Student: What is the target, and where is its site?

Tutor: It is Penicillium mL53, a protein of the mitochondrial ribosome's large subunit. The site spans helices and neighbouring loops, mixing arginines with hydrophobic side chains.

Student: The target sequence is: MISFALENPKTDQFTSRQPPCGPSHHQPQTATMTIPLATITSFRTAYNPFSRASRPCRLFLGMLRTPDTIPTSSPTHIDIQVKQLARTSTESPTMTVGFKGGKELTLDVGKRGLKIGDVIEEVSRVGRALQREASLKN

Our first parent sequence, an 86-residue minibinder, is: MSFKELYAKIAKKYGLEPDENQEKIAEEFFEASKKKLKNPGIALHYAMNNAIPGPPIEFSKEDWKEIMSLSEEELDELDEILEKYA

Predicted complex (target, then binder):
């Protein structure tokens, strides 16, 4: 169950439709279930759409493209660049996640054999560390 | 609504001009995805996003929740379709 904060109280503004209210308000879902989209500013990926090794890139890309992240006027806008490799390409699928503050995380999904859960875990860990640092400064 | 009607609407919406091979792949992927996802429209968007090069197709939070409920085995079954055409 990976949700773009289906339980995330960040805003009900995902809400041009009323989603059902979530059951819990004392803590967000665990790191493995929630991507801190507010900390992400850009995403770049290169992958072969017909390769199984590219599945984490394809899935993660889909997770980042929501009605709240696509408009450039949105406060949660994520700048996304996709390079689709040729069908016959053997190039390893990779991704780079850019965070607020200029930090970047690059994952060689193919060479490391990462699955979507691994990607979510690494991205979430970086994002929450940045959120923690931001809250300490103010 | 048939695959062809749904496919044409989405392709027009995103400005895609897929060729016959891309359409065939999307159809096969759609039929497999439809067996695993409750909403045929979600299944088609998912199939096109995974099988056709082009602009990424957006998903709502509810759509993603359903897609991410698939097991690793179910995802492997779908990706075997893509490998067939690689």
């Amino acid at each position: 169950m990976i949700s773009f904060a289906l339980e995330n109280p960040k805003t009900d503004q995902f809400t041009s439709r009323q989603p059902p209210c979530g059951p819990s308000h004392h803590q967000p879902q665990t790191a493995t279930m929630t991507i801190p989209l507010a900390t992400i500013t850009s995403f770049r990926t290169a992958y072969n759409p017909f390769s199984r090794a590219s599945r984490p890139c394809r899935l993660f890309l889909g997770m980042l493209r929501t009605p709240d992240t696509i408009p450039t006027s949105s406060p949660t806008h994520i700048d996304i660049q996709v390079k689709q490799l040729a069908r016959t390409s053997t190039e390893s699928p990779t991704m780079t996640v850019g965070f607020k503050g200029g930090k970047e995380l690059t994952l060689d999904v193919g060479k490391r054999g990462l699955k979507i859960g691994d990607v979510i875990e690494e991205v979430s860990r970086v994002g929450r560390a940045l959120q923690r640092e931001a809250s300490l400064k103010n | 609504m048939s695959f062809k009607e749904l496919y044409a609407k989405i392709a027009k919406k995103y400005g895609l001009e897929p060729d016959e091979n891309q359409e065939k792949i999307a159809e096969e992927f759609f039929e497999a995805s439809k067996k695993k996802l409750k909403n045929p429209g979600i299944a088609l968007h998912y199939a096109m996003n995974n099988a056709i090069p082009g602009p990424p197709i957006e998903f709502s939070k509810e759509d993603w929740k359903e897609i991410m409920s698939l097991s690793e085995e179910e995802l492997d079954e779908l990706d075997e379709i893509l490998e067939k055409y690689a």

How are its mutants judged?

Tutor: Each is compared with the current parent sequence. Both structures and outcomes come from computational prediction, with nothing measured in an assay.

Student: What happens with E to A at binder position 58, M to S at 68, L to P at 75 and E to V at 80?

Tutor: Predicted affinity is lower, and no reliable pose emerges. Binder E58, M68 and L75 originally lie against target I70, I116 and R55, respectively. Proline may also disrupt helix 5, but no single mutation can be blamed.

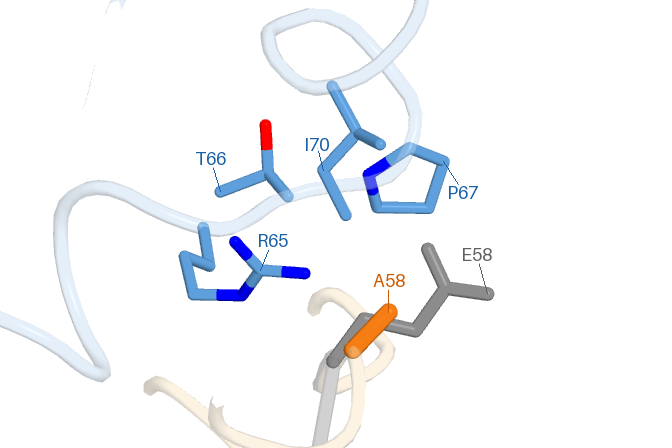
E to A at 58 near target R65, P67 and I70, with the old side chain gray, the new orange and target residues blue. Here and below, any dashes link polar atoms that lie close in one sampled model; some don't hold up in repeat predictions, and the text doesn't count them.

Student: And L to R at position 37?

Tutor: This gives lower predicted affinity and an uncertain pose. The binder's loop residue L37 has no lasting target contact, so contacts don't explain the result.

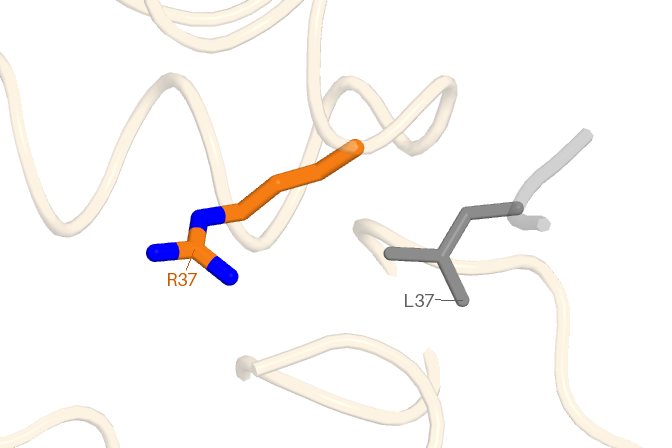
L to R at 37, overlaid on the parent pose, with no target residue nearby.

Student: How about Y to V at 46, K to R at 65, L to Q at 82 and A to V at 86?

Tutor: Predicted affinity is lower, with no dependable placement. In the parent sequence, Y46 rests on target L59 and L82 on target F50. Smaller or more polar replacements may cover these hydrophobic residues poorly.

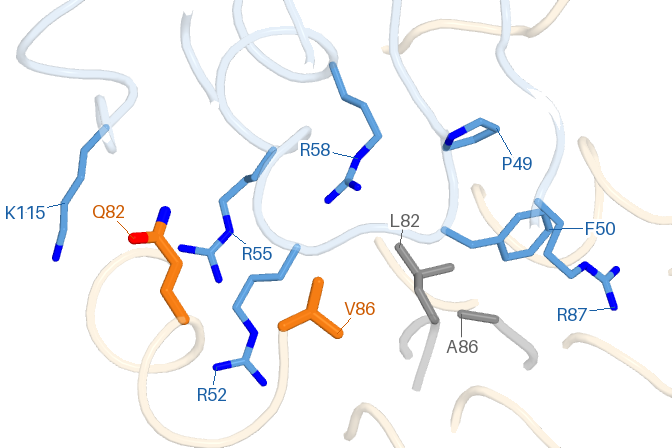
L to Q at 82 and A to V at 86, overlaid on the parent pose near target F50 and R87.

Student: What about E to L at 58 with E to A at 83?

Tutor: Predicted affinity is higher, making this the parent sequence. In the binder's loop, L58 reaches target R65 as well as I70, while position 83 loses its salt bridge to target R52. The pose shifts, bringing binder P53 onto target F50. Added packing may outweigh the lost bridge.

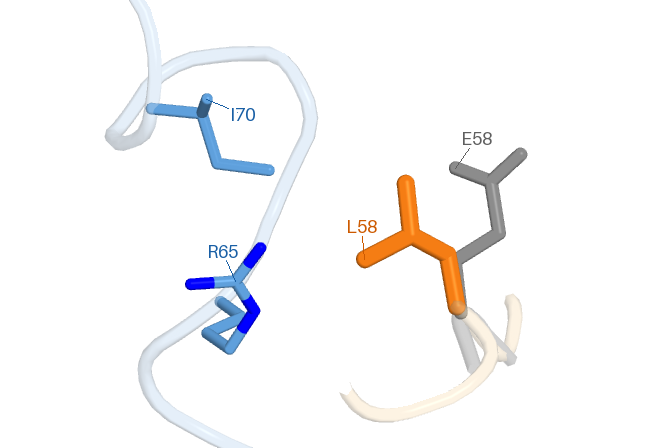
E to L at 58 beside target R65 and I70, with the old binder overlaid on the new pose.

Student: Take L to Y at 6, K to H at 9, E to W at 66 and D to W at 76.

Tutor: Predicted affinity is far lower, and the pose is unresolved. Of these binder residues, only D76 steadily engages the target, pairing with R52 and R55. Tryptophan cannot supply that charge, though the other mutations may contribute.

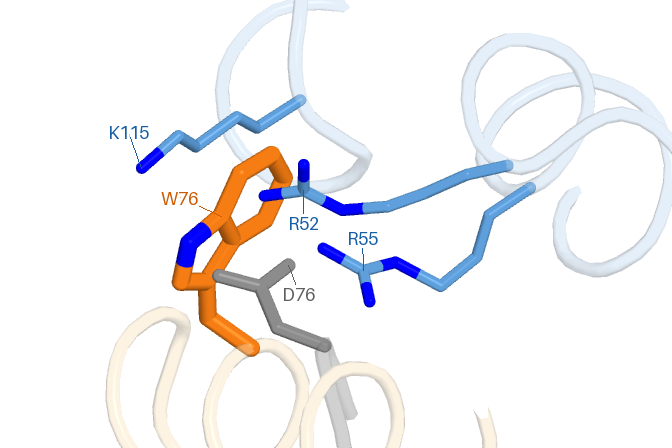
D to W at 76, overlaid on the parent pose near target R52 and R55.

Student: And L to W at 44 with A to R at 83?

Tutor: The pair has lower predicted affinity, and the pose moves. Neither residue at 44 keeps a target contact. Binder A83 only grazes target F50, whereas R83 puts positive charge near target R52, suggesting repulsion.

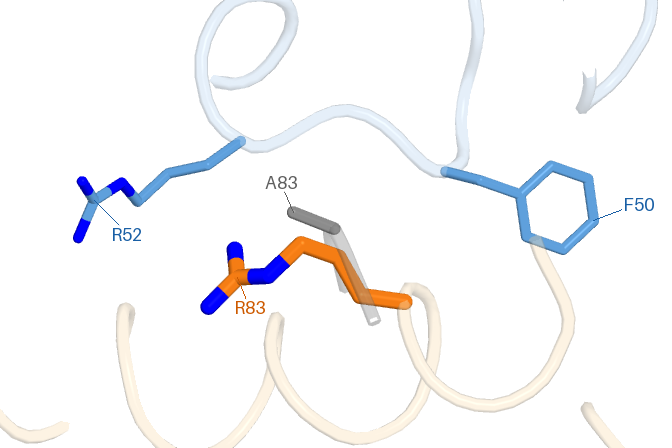
A to R at 83 beside target F50 and R52.

Student: What follows from N to E at 21, Y to F at 46, L to E at 58 and L to F at 75?

Tutor: Higher predicted affinity, so all four enter the parent sequence. Binder E21 gains a salt bridge to target R87. F75 keeps its contacts with target R55 and extends to L59, which binder F46 still covers. Binder E58 retains only target I70, and the shifted pose moves binder P53 from target F50 to Q84. The new bridge and aromatic packing are plausible contributors, but neither is isolated.

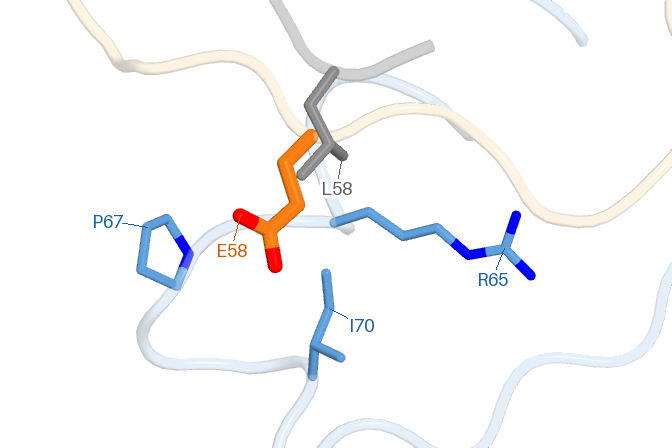
L to E at 58 near target R65, P67 and I70.

Student: What does E to P at 72 do?

Tutor: It makes predicted affinity lower. Binder E72, in helix 5, forms a salt bridge with target R55, which proline scarcely reaches. The missing charge probably matters.

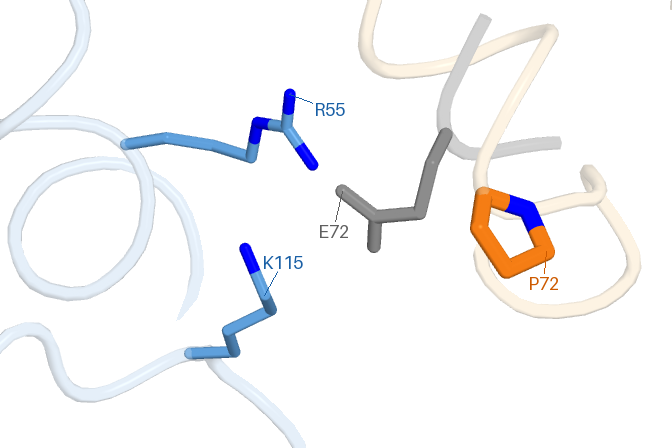
E to P at 72 near target R55 and K115.

Student: And A to E at 83?

Tutor: Predicted affinity is far higher, and this becomes the parent sequence. As the pose adjusts, the restored glutamate replaces a glancing contact with target F50 by packing against target R52, pairing with its charge and hydrogen bonding to its backbone. The earlier gain with alanine therefore probably came from its companion, L58.

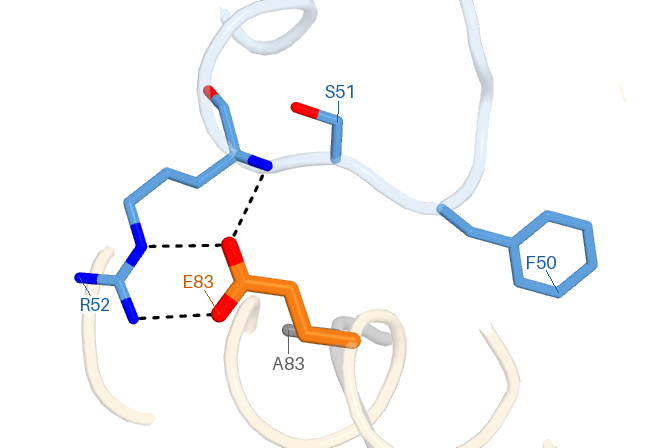
A to E at 83 beside target F50, S51 and R52.

Student: How about E to D at 21, F to L at 46, E to D at 72 and D to H at 76?

Tutor: Here predicted affinity is far lower, without a trustworthy pose. The shorter aspartates may fall short of target R87 and R55, histidine removes an acid serving target R52 and R55, and leucine may cover target L59 less well. Their effects cannot be separated.

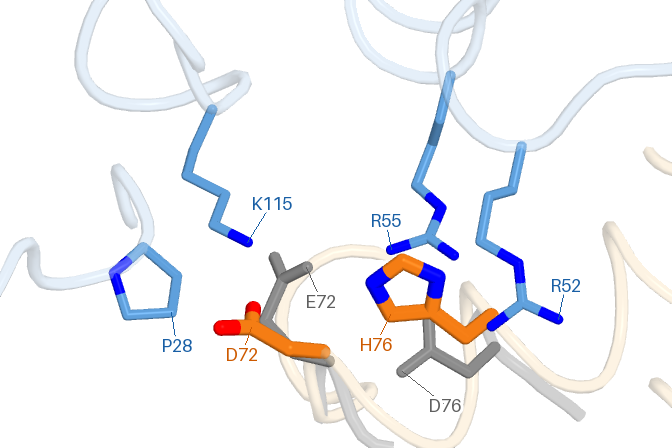
E to D at 72 and D to H at 76, overlaid on the parent pose near target R52 and R55.

Student: What about E to Q at 72 with F to Q at 75?

Tutor: Together they give far lower predicted affinity. Binder Q72 leans on target K115 instead of bridging to R55. Binder Q75 still touches target R55 but loses L59. Both charge pairing and hydrophobic cover appear to suffer.

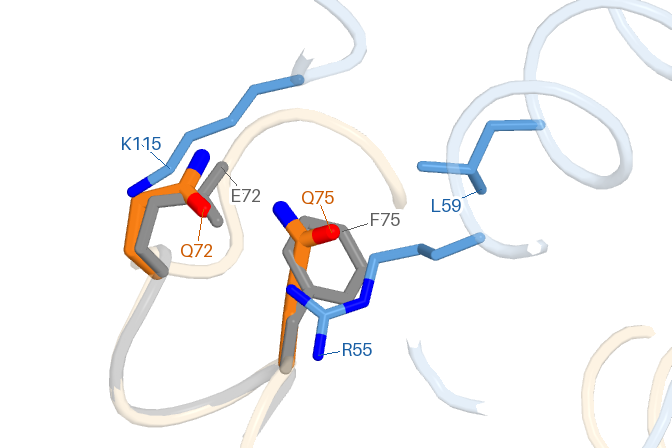
E to Q at 72 and F to Q at 75 near target R55, L59 and K115, with the old binder overlaid on the new pose.

Student: And E to L at 80?

Tutor: Predicted affinity is far lower. In this parent sequence, E80 forms a salt bridge with target R52. Leucine merely brushes that arginine, suggesting that the charge is valuable.

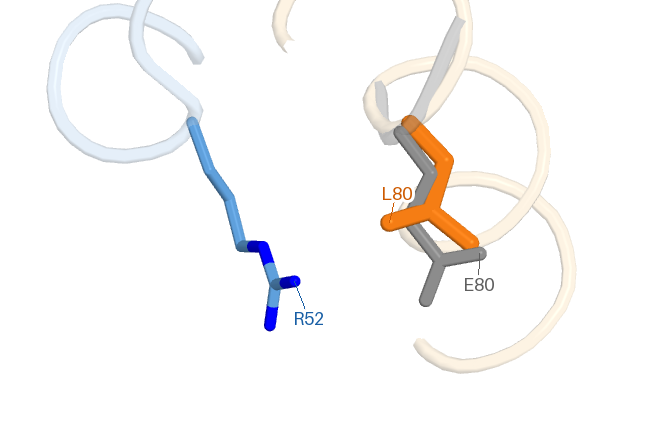
E to L at 80 beside target R52.

Student: What happens with E to N at 72?

Tutor: The mutant's predicted affinity is lower. The pose shifts, and asparagine rests against target K115, losing the bridge to R55. As with proline and glutamine, a neutral residue seems a poor substitute.

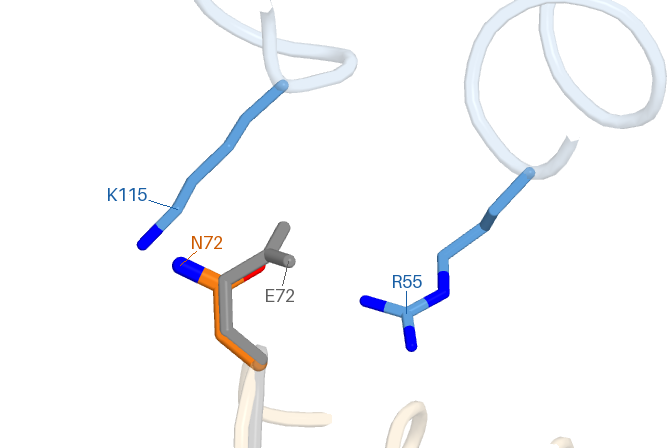
E to N at 72 near target R55 and K115, with the old binder overlaid on the new pose.

Student: Consider E to S at 21, N to L at 50, D to E at 79 and L to A at 82.

Tutor: Predicted affinity is far lower, and the binder cannot be placed reliably. The original residues bridge to target R87, hydrogen bond to R58, bridge to R55 and R58, and cover F50, respectively. Disturbing any of these could contribute.

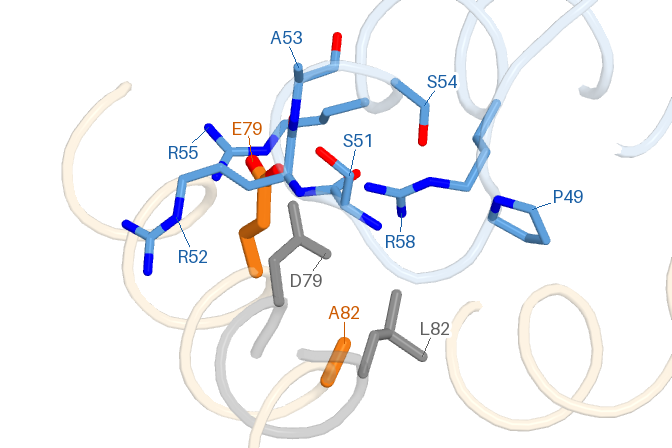
D to E at 79 and L to A at 82, overlaid on the parent pose near target R52, R55 and R58.

Student: And F to Q at 30?

Tutor: That yields far lower predicted affinity. Neither side chain steadily touches the target, yet the pose shifts and binder P53 leaves target P49. Perhaps F30, in helix 2, supports the binder's fold.

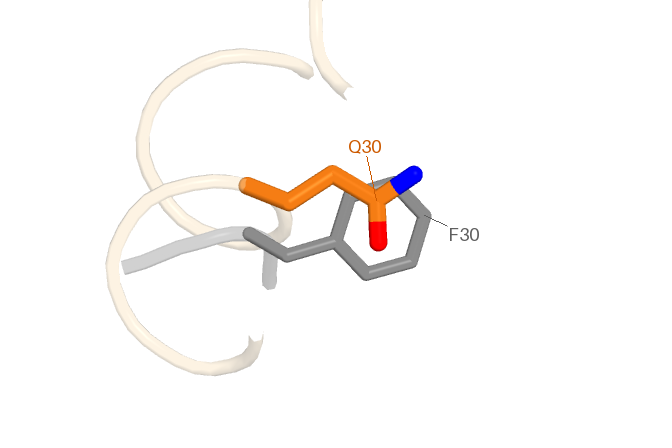
F to Q at 30, with no target residue nearby.

Student: What about W to Q at 64?

Tutor: Predicted affinity is far lower. Binder W64, in helix 4, spreads across target L59, G62 and M63 and hydrogen bonds to the G62 backbone. In the shifted pose, glutamine keeps only M63, through packing and a backbone hydrogen bond. The broad ring probably suits this hydrophobic patch better.

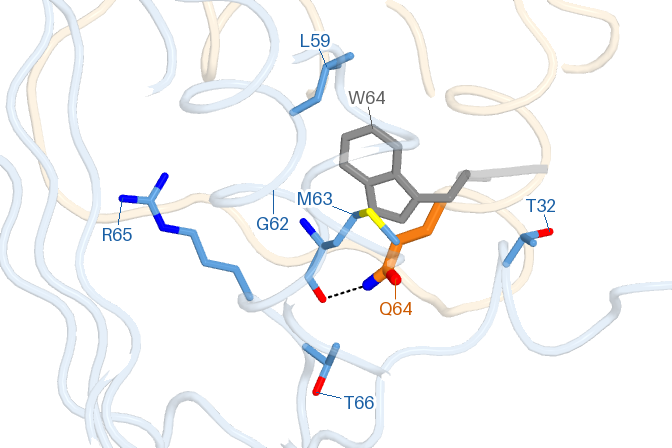
W to Q at 64 near target L59, G62 and M63.

Student: Which design is best overall?

Tutor: The parent sequence with E83 restored: MSFKELYAKIAKKYGLEPDEEQEKIAEEFFEASKKKLKNPGIALHFAMNNAIPGPPIEFSKEDWKEIMSLSEEEFDELDEILEKYA

It differs from the start by N to E at 21, Y to F at 46 and L to F at 75, and has far higher predicted affinity with a confidently modelled interface.

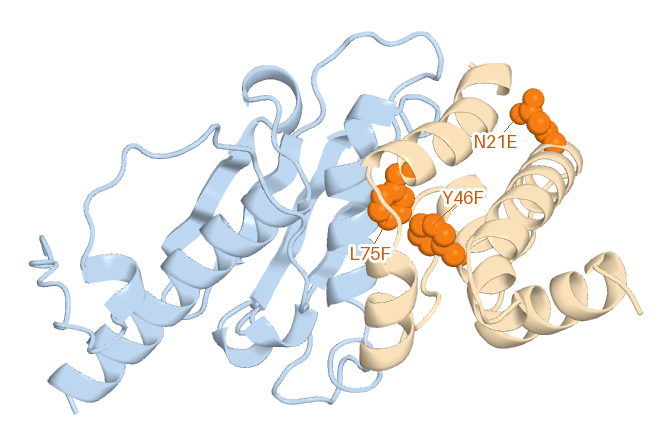
The final complex, with the target pale blue, the binder pale orange and side chains differing from the start as orange spheres.

Student: So what does this target want from a binder?

Tutor: The predictions favor an acidic face on helix 5, with binder E72, D76, D79, E80 and E83 meeting target R52, R55 and R58. Single mutations support the glutamates most directly. Beside that face, they favor tryptophan at binder position 64 over target L59, G62 and M63.

Evidence from combined mutations also favors binder F46 and F75 against target L59, L82 against target F50, and E21 opposite target R87. Avoid neutralizing the acids, placing positive charge near target R52, or making the aromatic positions polar. Binder F30 and L37 are also worth keeping, even without steady target contacts.